# Antibody design against a DUF2116 family protein

The target is a bacterial DUF2116 family Zn-ribbon domain-containing protein.

Target sequence: MKKCPVCESVIVGRTDKKFCSAKCKSVHQYETRQQTEAFYLEVDRQLKINRKILKTYNYKGYTTVRKSALLNDGFNPGFFTHYWKNSRGDVYFFVYDYGFLDLKKSGKNKYLIVQWQEYMRK

Starting antibody Fv, with heavy and light chains each numbered sequentially: VH: QVQLVQSGAEVKKPGASVKVSCKAFGYTSTDYYTHWVRQAPGQGLEWVGWINFRDGKTRYAQKFQGRVTMTRDTSISTAYMELSRLRSDDTAVYYCARSQLPTPFLFESWGQGTMVTVSS VL: DIQMTQSPSSVSASVGDRVTIACQASQYIGDSVNWYQQRPGKAPQLLIYADDVLESGVPSRFSGSGSGTDFTLTINSLQPEDFATYYCQQYRDLPLTFGGGTKLEIK

This is the structural model for those sequences.
Amino acid sequence: MKKCPVCESVIVGRTDKKFCSAKCKSVHQYETRQQTEAFYLEVDRQLKINRKILKTYNYKGYTTVRKSALLNDGFNPGFFTHYWKNSRGDVYFFVYDYGFLDLKKSGKNKYLIVQWQEYMRK
Amino acid sequence: QVQLVQSGAEVKKPGASVKVSCKAFGYTSTDYYTHWVRQAPGQGLEWVGWINFRDGKTRYAQKFQGRVTMTRDTSISTAYMELSRLRSDDTAVYYCARSQLPTPFLFESWGQGTMVTVSS
Amino acid sequence: DIQMTQSPSSVSASVGDRVTIACQASQYIGDSVNWYQQRPGKAPQLLIYADDVLESGVPSRFSGSGSGTDFTLTINSLQPEDFATYYCQQYRDLPLTFGGGTKLEIK
């Protein structure tokens, strides 16, 4: 007699049936994903948070803001998708379609926030 | 390091058009915005618009939309601003200025200015 | 449009003086402000960007401060070459807009 791995009810039906119901199958799939893809989900979650924060501050296209404002909202500058380098060598880190430049060169605690443009396409 | 040299002064009648040029010397990459900023005699600065020199895309202040056209010729490192249906209150010095991509707001280099006089 | 209101419109000062020029935005702009110097008959020159970052080659006697809507340019120990007109400029929104200018004159 096989038992459902989620609710421990006896499985009735075909010998290849693994869950007692579609609900229990969905619960198992969710829990397995949480266990086996934890780092991917952590990165994906932080990237989404970062993009939302950058978009909020730079909805109109470009803004200089203090790092503390972004960090207090949960921004993590270690999580980005790609970069773009201008002809002066400034490196803009992008979280999808929003980018940030660290203004630390002048000793200031600020980010310059920009939006991805078609001319940046490689 | 970069020098921007503009075309000479213009005198125009109301209703005419003017086209001002801005040629870059020195560092000649296409990775910048060219802005146009005007200054009426004895007055402050007014942003007219920009052209992205790399891709030719433009943004104009709403006040000039429909009367201004900005273009560029990458082969000679030159940007142009054409203002049509001129009025006497268009009399001003017109400056070109540059900002490094991707930031269209740091006017790091300026041309010498072009006086445009509109009088009947 | 974001309006930038500069004060005073002019100021008289002596070499060695400390001068403060104010600029107020009509709405929140974070730190998105630049300062320019324009000498008579010349094009403007960038002094300060991002509120308080000095452009390369600008003397340390120039400083910027403020956040949100209220900004200041300070010149410590005025030099003869500092007598010019100063403009603030916001870049939070288009159109890019300038303050009305502050003319700094020798006393």
């Amino acid at each position: 007699m096989k038992k459902c791995p989620v609710c421990e009810s006896v499985i009735v039906g075909r010998t290849d049936k693994k869950f007692c119901s579609a609900k229990c199958k969905s619960v198992h799939q969710y829990e397995t994903r949480q266990q086996t893809e934890a780092f991917y989900l952590e990165v994906d979650r932080q990237l989404k948070i970062n993009r939302k924060i950058l978009k909020t501050y730079n909805y109109k296209g470009y803004t200089t803001v203090r790092k503390s404002a972004l960090l207090n909202d949960g921004f993590n500058p270690g999580f980005f998708t790609h970069y773009w380098k201008n002809s002066r060598g400034d490196v803009y880190f992008f979280v999808y379609d929003y980018g940030f430049l660290d203004l630390k060169k002048s000793g200031k605690n600020k980010y310059l926030i920009v939006q991805w443009q078609e001319y940046m396409r490689k | 390091q970069v020098q921007l040299v503009q075309s000479g002064a213009e005198v125009k009648k109301p209703g005419a058009s003017v086209k001002v040029s801005c040629k870059a010397f020195g560092y000649t990459s296409t990775d910048y915005y060219t802005h146009w900023v005007r200054q009426a005699p004895g007055q402050g600065l007014e942003w007219v618009g920009w052209i992205n020199f790399r891709d030719g895309k433009t943004r104009y202040a709403q006040k000039f939309q429909g009367r201004v056209t900005m273009t560029r010729d990458t082969s000679i490192s030159t940007a142009y601003m054409e203002l049509s249906r001129l009025r006497s209150d268009d009399t001003a010095v017109y400056y070109c200025a540059r900002s490094q991509l991707p930031t269209p707001f740091l006017f790091e280099s300026w041309g010498q200015g072009t006086m445009v006089t509109v009088s009947s | 449009d974001i309006q930038m209101t500069q004060s005073p419109s002019s100021v008289s000062a002596s070499v060695g003086d400390r001068v403060t020029i104010a600029c107020q935005a009509s709405q929140y702009i974070g730190d998105s402000v630049n300062w320019y110097q324009q000498r008579p008959g010349k094009a403007p020159q960038l002094l300060i960007y991002a509120d308080d970052v000095l452009e390369s080659g600008v003397p340390s006697r120039f400083s910027g401060s403020g956040s949100g809507t209220d900004f200041t340019l300070t010149i410590n120990s005025l030099q003869p070459e500092d007598f010019a007109t100063y403009y603030c400029q916001q870049y939070r929104d288009l159109p890019l807009t300038f303050g009305g200018g502050t003319k700094l004159e020798i006393k």

All structures and binding effects described here are computed predictions, not measurements.

## The light-chain loops and CDR-H3

What do light Asp31Phe in CDR-L1 and light Val53Pro in CDR-L2 do together?

Result: Predicted affinity decreases sharply from the starting design, which remains the reference, the best design so far. Originally, light Asp31 forms salt bridges with target Arg66 and Lys110, and light Val53 rests against target Ser106 and Lys108. The mutant cannot be placed reliably, so lost charge pairing and a proline-distorted loop are only possible explanations.

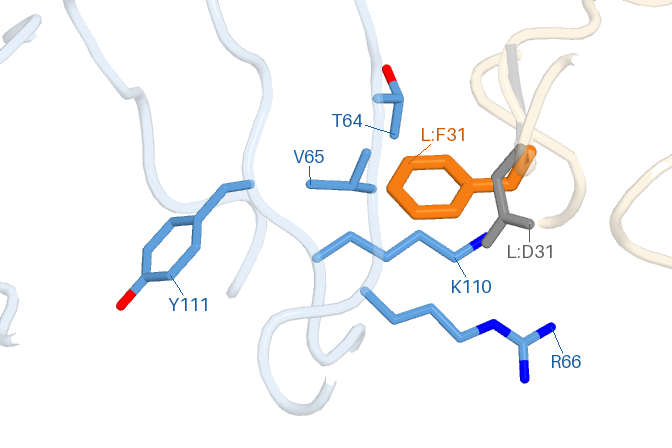
Light Asp31Phe, overlaid on the reference pose near target Thr64, Arg66 and Lys110, with the old side chain gray, the new one orange and target residues blue. Each close-up shows one of several predicted models, with close polar atoms joined by dashes; the text goes by what most predictions agree on, which may be fewer bonds.

How does heavy Pro102Asp in CDR-H3 fare?

Result: The predicted effect is positive, and this mutant becomes the reference. Aspartate keeps proline's contacts with target Trp84 and Tyr92 but gives up Val114 and Met120. It adds hydrogen bonds to target Asn86 and Tyr92, a backbone hydrogen bond to Tyr119 and a salt bridge with Arg88. Satisfying these polar groups probably outweighs the lost hydrophobic contact.

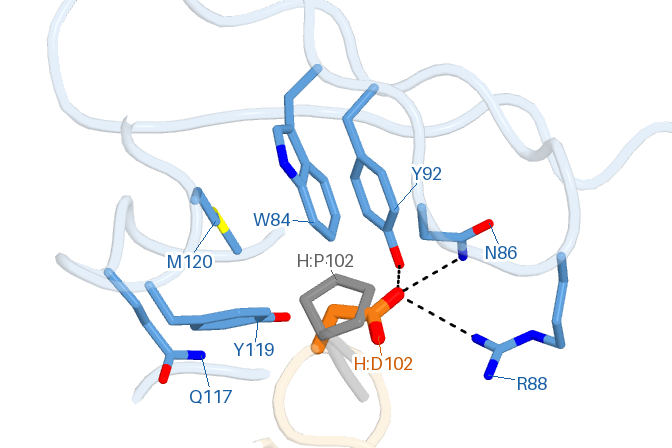
Heavy Pro102Asp among target Trp84, Asn86, Arg88, Tyr92 and Tyr119.

What follows from light Ala50Leu in CDR-L2?

Result: The change is predicted to be tolerated without benefit, so the reference stays. Leucine keeps alanine's contacts with target Thr64 and Lys110 and also reaches Leu103. Light Asp51 loses its salt bridge to target Lys110, perhaps offsetting that gain.

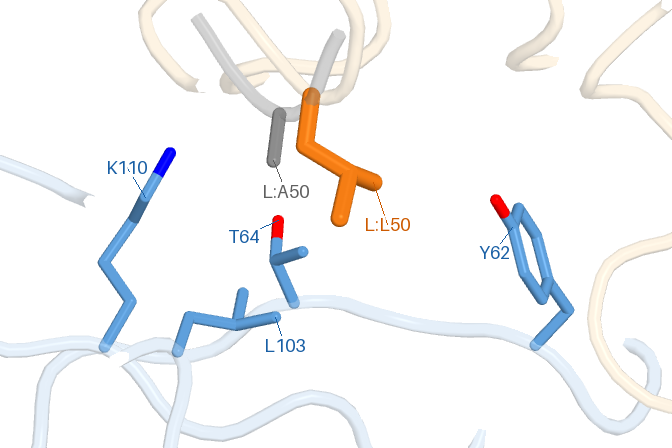
Light Ala50Leu beside target Thr64, Leu103 and Lys110.

What happens with heavy Asp102Pro and heavy Phe105Tyr, both in CDR-H3?

Result: The mutant underperforms badly in silico and is dropped. Proline gives up aspartate's polar network, tyrosine keeps phenylalanine's contact with target Leu112 but not Tyr62, and the antibody shifts on the target. Either change could contribute.

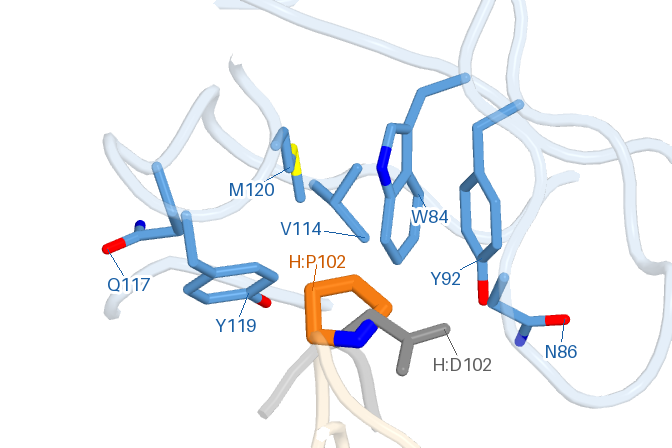
Heavy Asp102Pro near target Trp84, Asn86, Tyr92 and Val114.

What if heavy Asp102Pro is paired with light Asp52Glu in CDR-L2?

Result: The predicted effect is strongly negative, and the reference holds. Light Glu52 trades hydrogen bonds to target Ser106 and Gly107 for an added salt bridge with Lys108. Heavy Pro102 again lacks the hydrogen bonds to target Asn86 and Tyr92, a likely cause, though the glutamate is not tested alone.

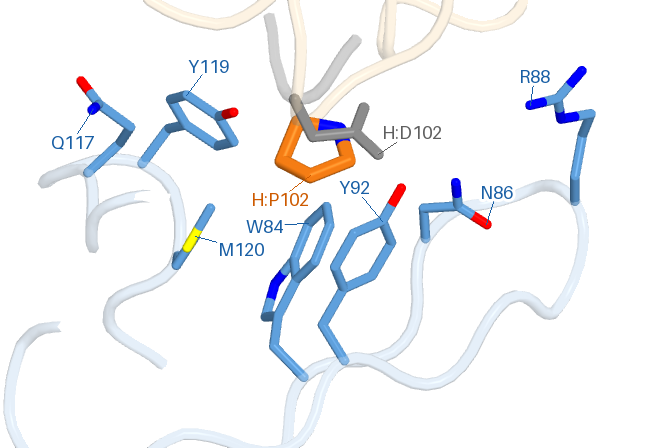
Heavy Asp102Pro with target Trp84, Asn86, Arg88 and Tyr92.

## CDR-H1, CDR-H2 and other positions around the core

How do heavy Asp31Tyr in CDR-H1 and light Ser32Asn in CDR-L1 perform?

Result: Predicted affinity is essentially unchanged, and neither is kept. Heavy Tyr31 lies against target Tyr119 as aspartate does, while light Asn32 retains a hydrogen bond to the target Thr64 backbone and adds one to Thr63. Losses elsewhere, including the salt bridge from heavy Asp102 to target Arg88, may cancel the gains.

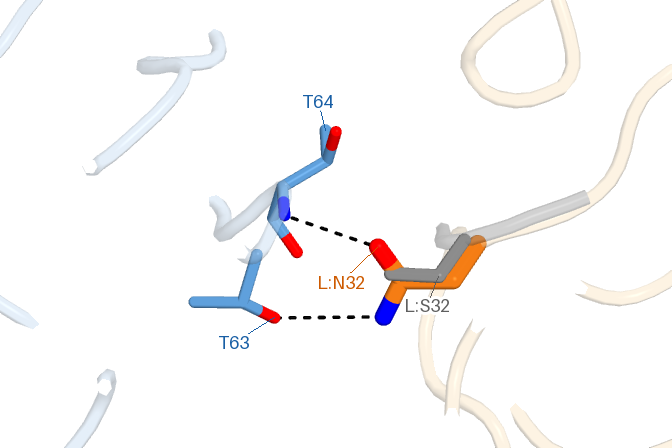
Light Ser32Asn next to target Thr63 and Thr64.

What comes of heavy Arg54Tyr in CDR-H2 with heavy Gln100Leu in CDR-H3?

Result: The pair is predicted to be advantageous and joins the reference. Heavy Tyr54 touches target Glu118 as well as Tyr119, which arginine already reaches. Heavy Leu100 settles against target Ser87 and Arg88, which glutamine only grazes, and heavy Tyr27 and Asp31 gain hydrogen bonds to that serine. A closer fit plausibly outweighs the lost salt bridge between heavy Asp102 and target Arg88, but neither change can be credited alone.

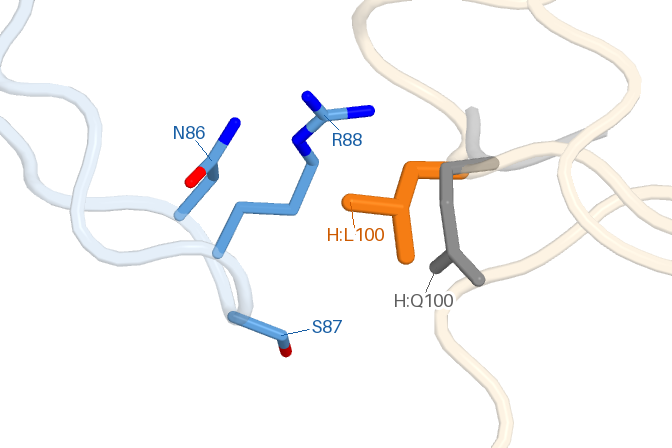
Heavy Gln100Leu alongside target Asn86, Ser87 and Arg88.

What is the effect of light Ser32Ala in CDR-L1 plus light Asp51Ala in CDR-L2?

Result: The mutant outperforms the reference in silico and replaces it. Light Ser32 only brushes target Thr64, and light Asp51 pairs with target Lys110, whereas neither alanine makes a lasting contact. Light Asp52 gains a salt bridge with target Arg66. Thinning a crowded acidic cluster may help, but the contacts do not fully explain the improvement.

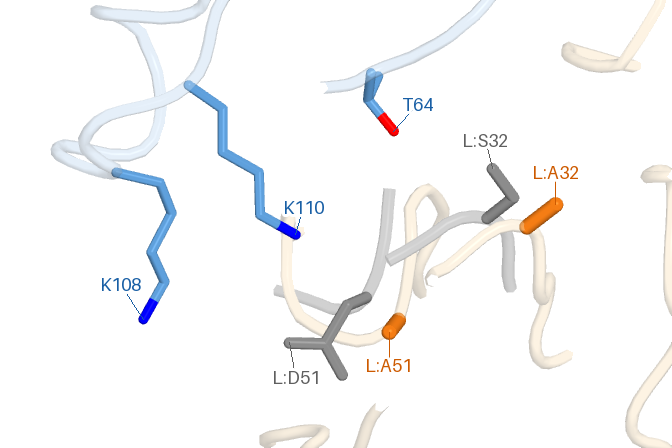
Light Asp51Ala and Ser32Ala near target Thr64, Lys108 and Lys110.

## The flank of CDR-H3

What does heavy Leu106Arg in CDR-H3 do?

Result: The predicted effect is neutral, so leucine stays. Leucine hardly reaches target Arg88, while arginine lies against it. Repulsion between the two positive charges may cancel the added contact.

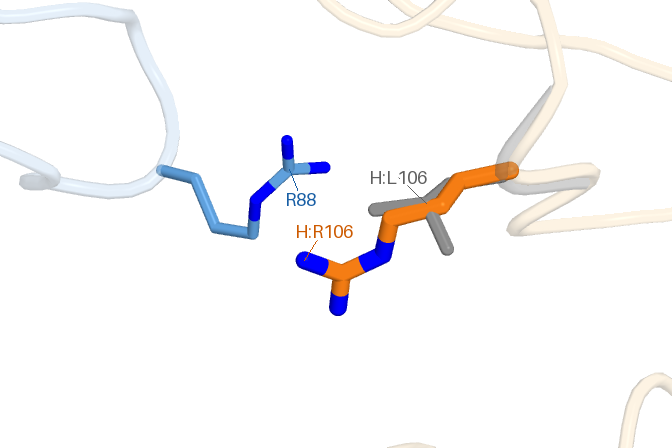
Heavy Leu106Arg beside target Arg88.

How about heavy Leu106Gln with light Leu54Gln in CDR-L2?

Result: The pair is predicted to be tolerated but no better, and is not adopted. Heavy Gln106 gains hydrogen bonds to target Tyr62 and Arg88, while light Gln54, like leucine, only skims target Ser106. Heavy Phe105 loses target Leu112 and light Asp52 loses its bridge to target Arg66, which may even the balance.

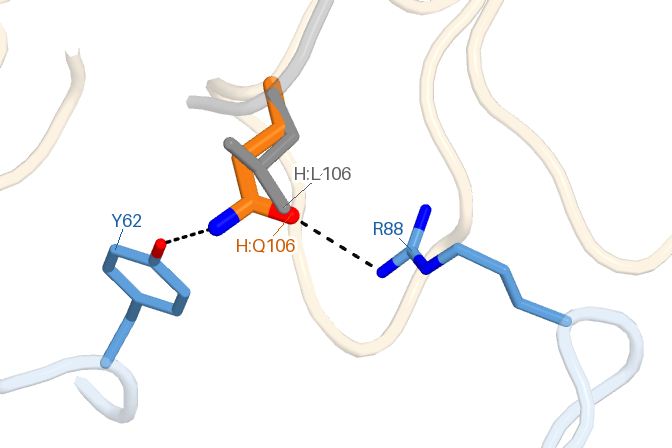
Heavy Leu106Gln with target Tyr62 and Arg88.

Where do heavy Asp31Thr in CDR-H1 and heavy Thr103Phe in CDR-H3 lead?

Result: Predicted affinity decreases, and the reference stands. Heavy Thr31 still touches target Tyr119 but loses the hydrogen bond to Ser87. Heavy Phe103 exchanges a hydrogen bond to target Arg88 for contact with Leu112, which heavy Phe105 loses. The salt bridge from heavy Glu108 to target Arg88 also goes, so reduced polar contact with this target loop is a plausible cause.

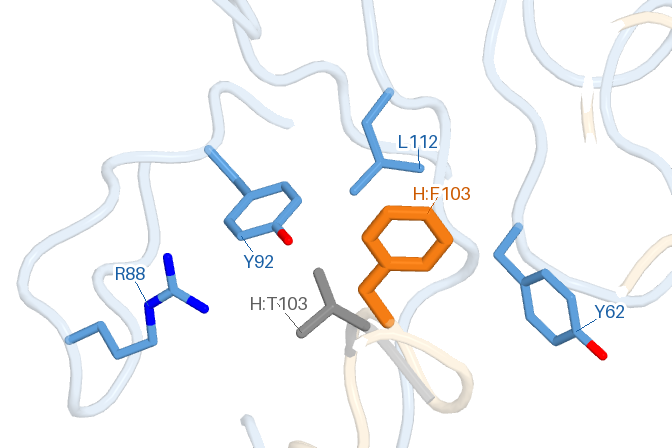
Heavy Thr103Phe among target Tyr62, Arg88, Tyr92 and Leu112.

## The CDR-H3 tip and the light-chain acidic patch

What does heavy Asp102Pro do alongside light Ala50Asp in CDR-L2?

Result: The combination is predicted to be highly damaging and is discarded. Light Asp50 gains a hydrogen bond to target Thr64 and replaces a backbone hydrogen bond to Lys110 with a salt bridge. Heavy Pro102 forfeits hydrogen bonds to target Asn86, Tyr92 and Tyr119. That loss probably dominates, though the light-chain change's own effect is unknown.

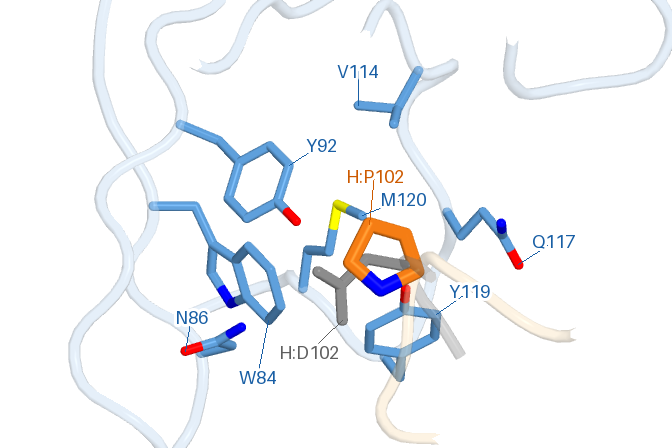
Heavy Asp102Pro amid target Trp84, Asn86, Tyr92 and Tyr119.

How does light Asp31Lys in CDR-L1 compare with the reference?

Result: Predicted affinity decreases steeply, so aspartate stays. Aspartate hydrogen-bonds to target Thr64 and pairs with Lys110, whereas lysine brings a positive charge close to target Arg66 and Lys110. Repulsion likely explains why the antibody shifts and CDR-H3 loses contacts with target Asn86 and Arg88.

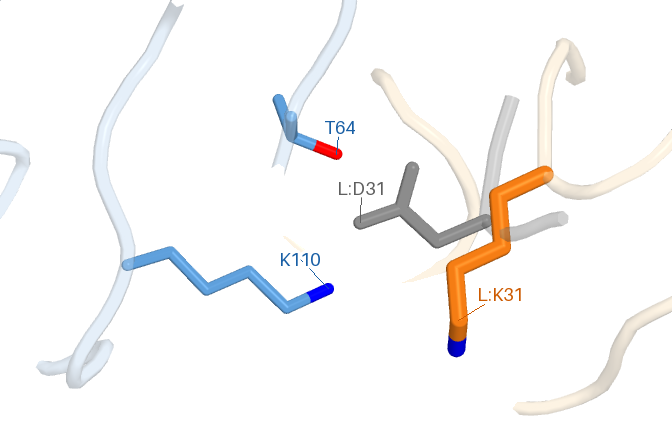
Light Asp31Lys near target Thr64 and Lys110.

What do heavy Asp102Pro and heavy Phe105Tyr do in the current reference?

Result: The mutant underperforms by a wide margin in silico and is not kept. Proline again swaps hydrogen bonds for contact with target Val114 and Met120. This time heavy Tyr105 keeps target Tyr62 and loses Leu112, making the missing aspartate the more consistent explanation.

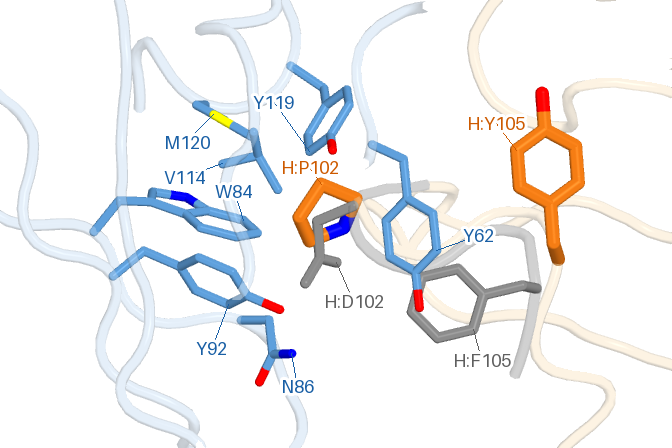
Heavy Asp102Pro and Phe105Tyr with target Tyr62, Trp84, Asn86, Tyr92 and Tyr119.

## The whole interface

The best design carries heavy Arg54Tyr, Gln100Leu and Pro102Asp with light Ser32Ala and Asp51Ala. It far outperforms the start in silico, and its interface is modelled with confidence.

Final sequence: VH: QVQLVQSGAEVKKPGASVKVSCKAFGYTSTDYYTHWVRQAPGQGLEWVGWINFYDGKTRYAQKFQGRVTMTRDTSISTAYMELSRLRSDDTAVYYCARSLLDTPFLFESWGQGTMVTVSS VL: DIQMTQSPSSVSASVGDRVTIACQASQYIGDAVNWYQQRPGKAPQLLIYAADVLESGVPSRFSGSGSGTDFTLTINSLQPEDFATYYCQQYRDLPLTFGGGTKLEIK

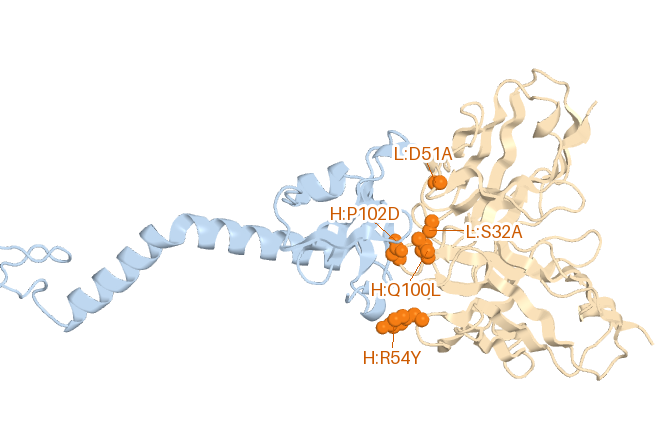
The final complex, with the target pale blue, the antibody pale orange and side chains that differ from the start as orange spheres.

The predictions most clearly favor two aspartates, each tested by a single change. Heavy Asp102 hydrogen-bonds to target Asn86, Tyr92 and Tyr119, and light Asp31 complements the positive patch around target Lys110.

On evidence from pairs only, they also favor tyrosine at heavy 54 with leucine at heavy 100, and small, neutral side chains at light 32 and 51. The best model retains aromatic heavy Phe105 and light Tyr91 against target Tyr62, and acidic light Asp52 against target Arg66 and Lys110.

The predictions disfavor proline at heavy 102, a positive charge at light 31 and, less certainly, trading the hydrogen bonds of heavy Asp31 and Thr103 for hydrophobic contact. Extra contacts from light 50 or heavy 106 bring no computed gain in the mutants tried, so a new contact has to be weighed against what is lost elsewhere.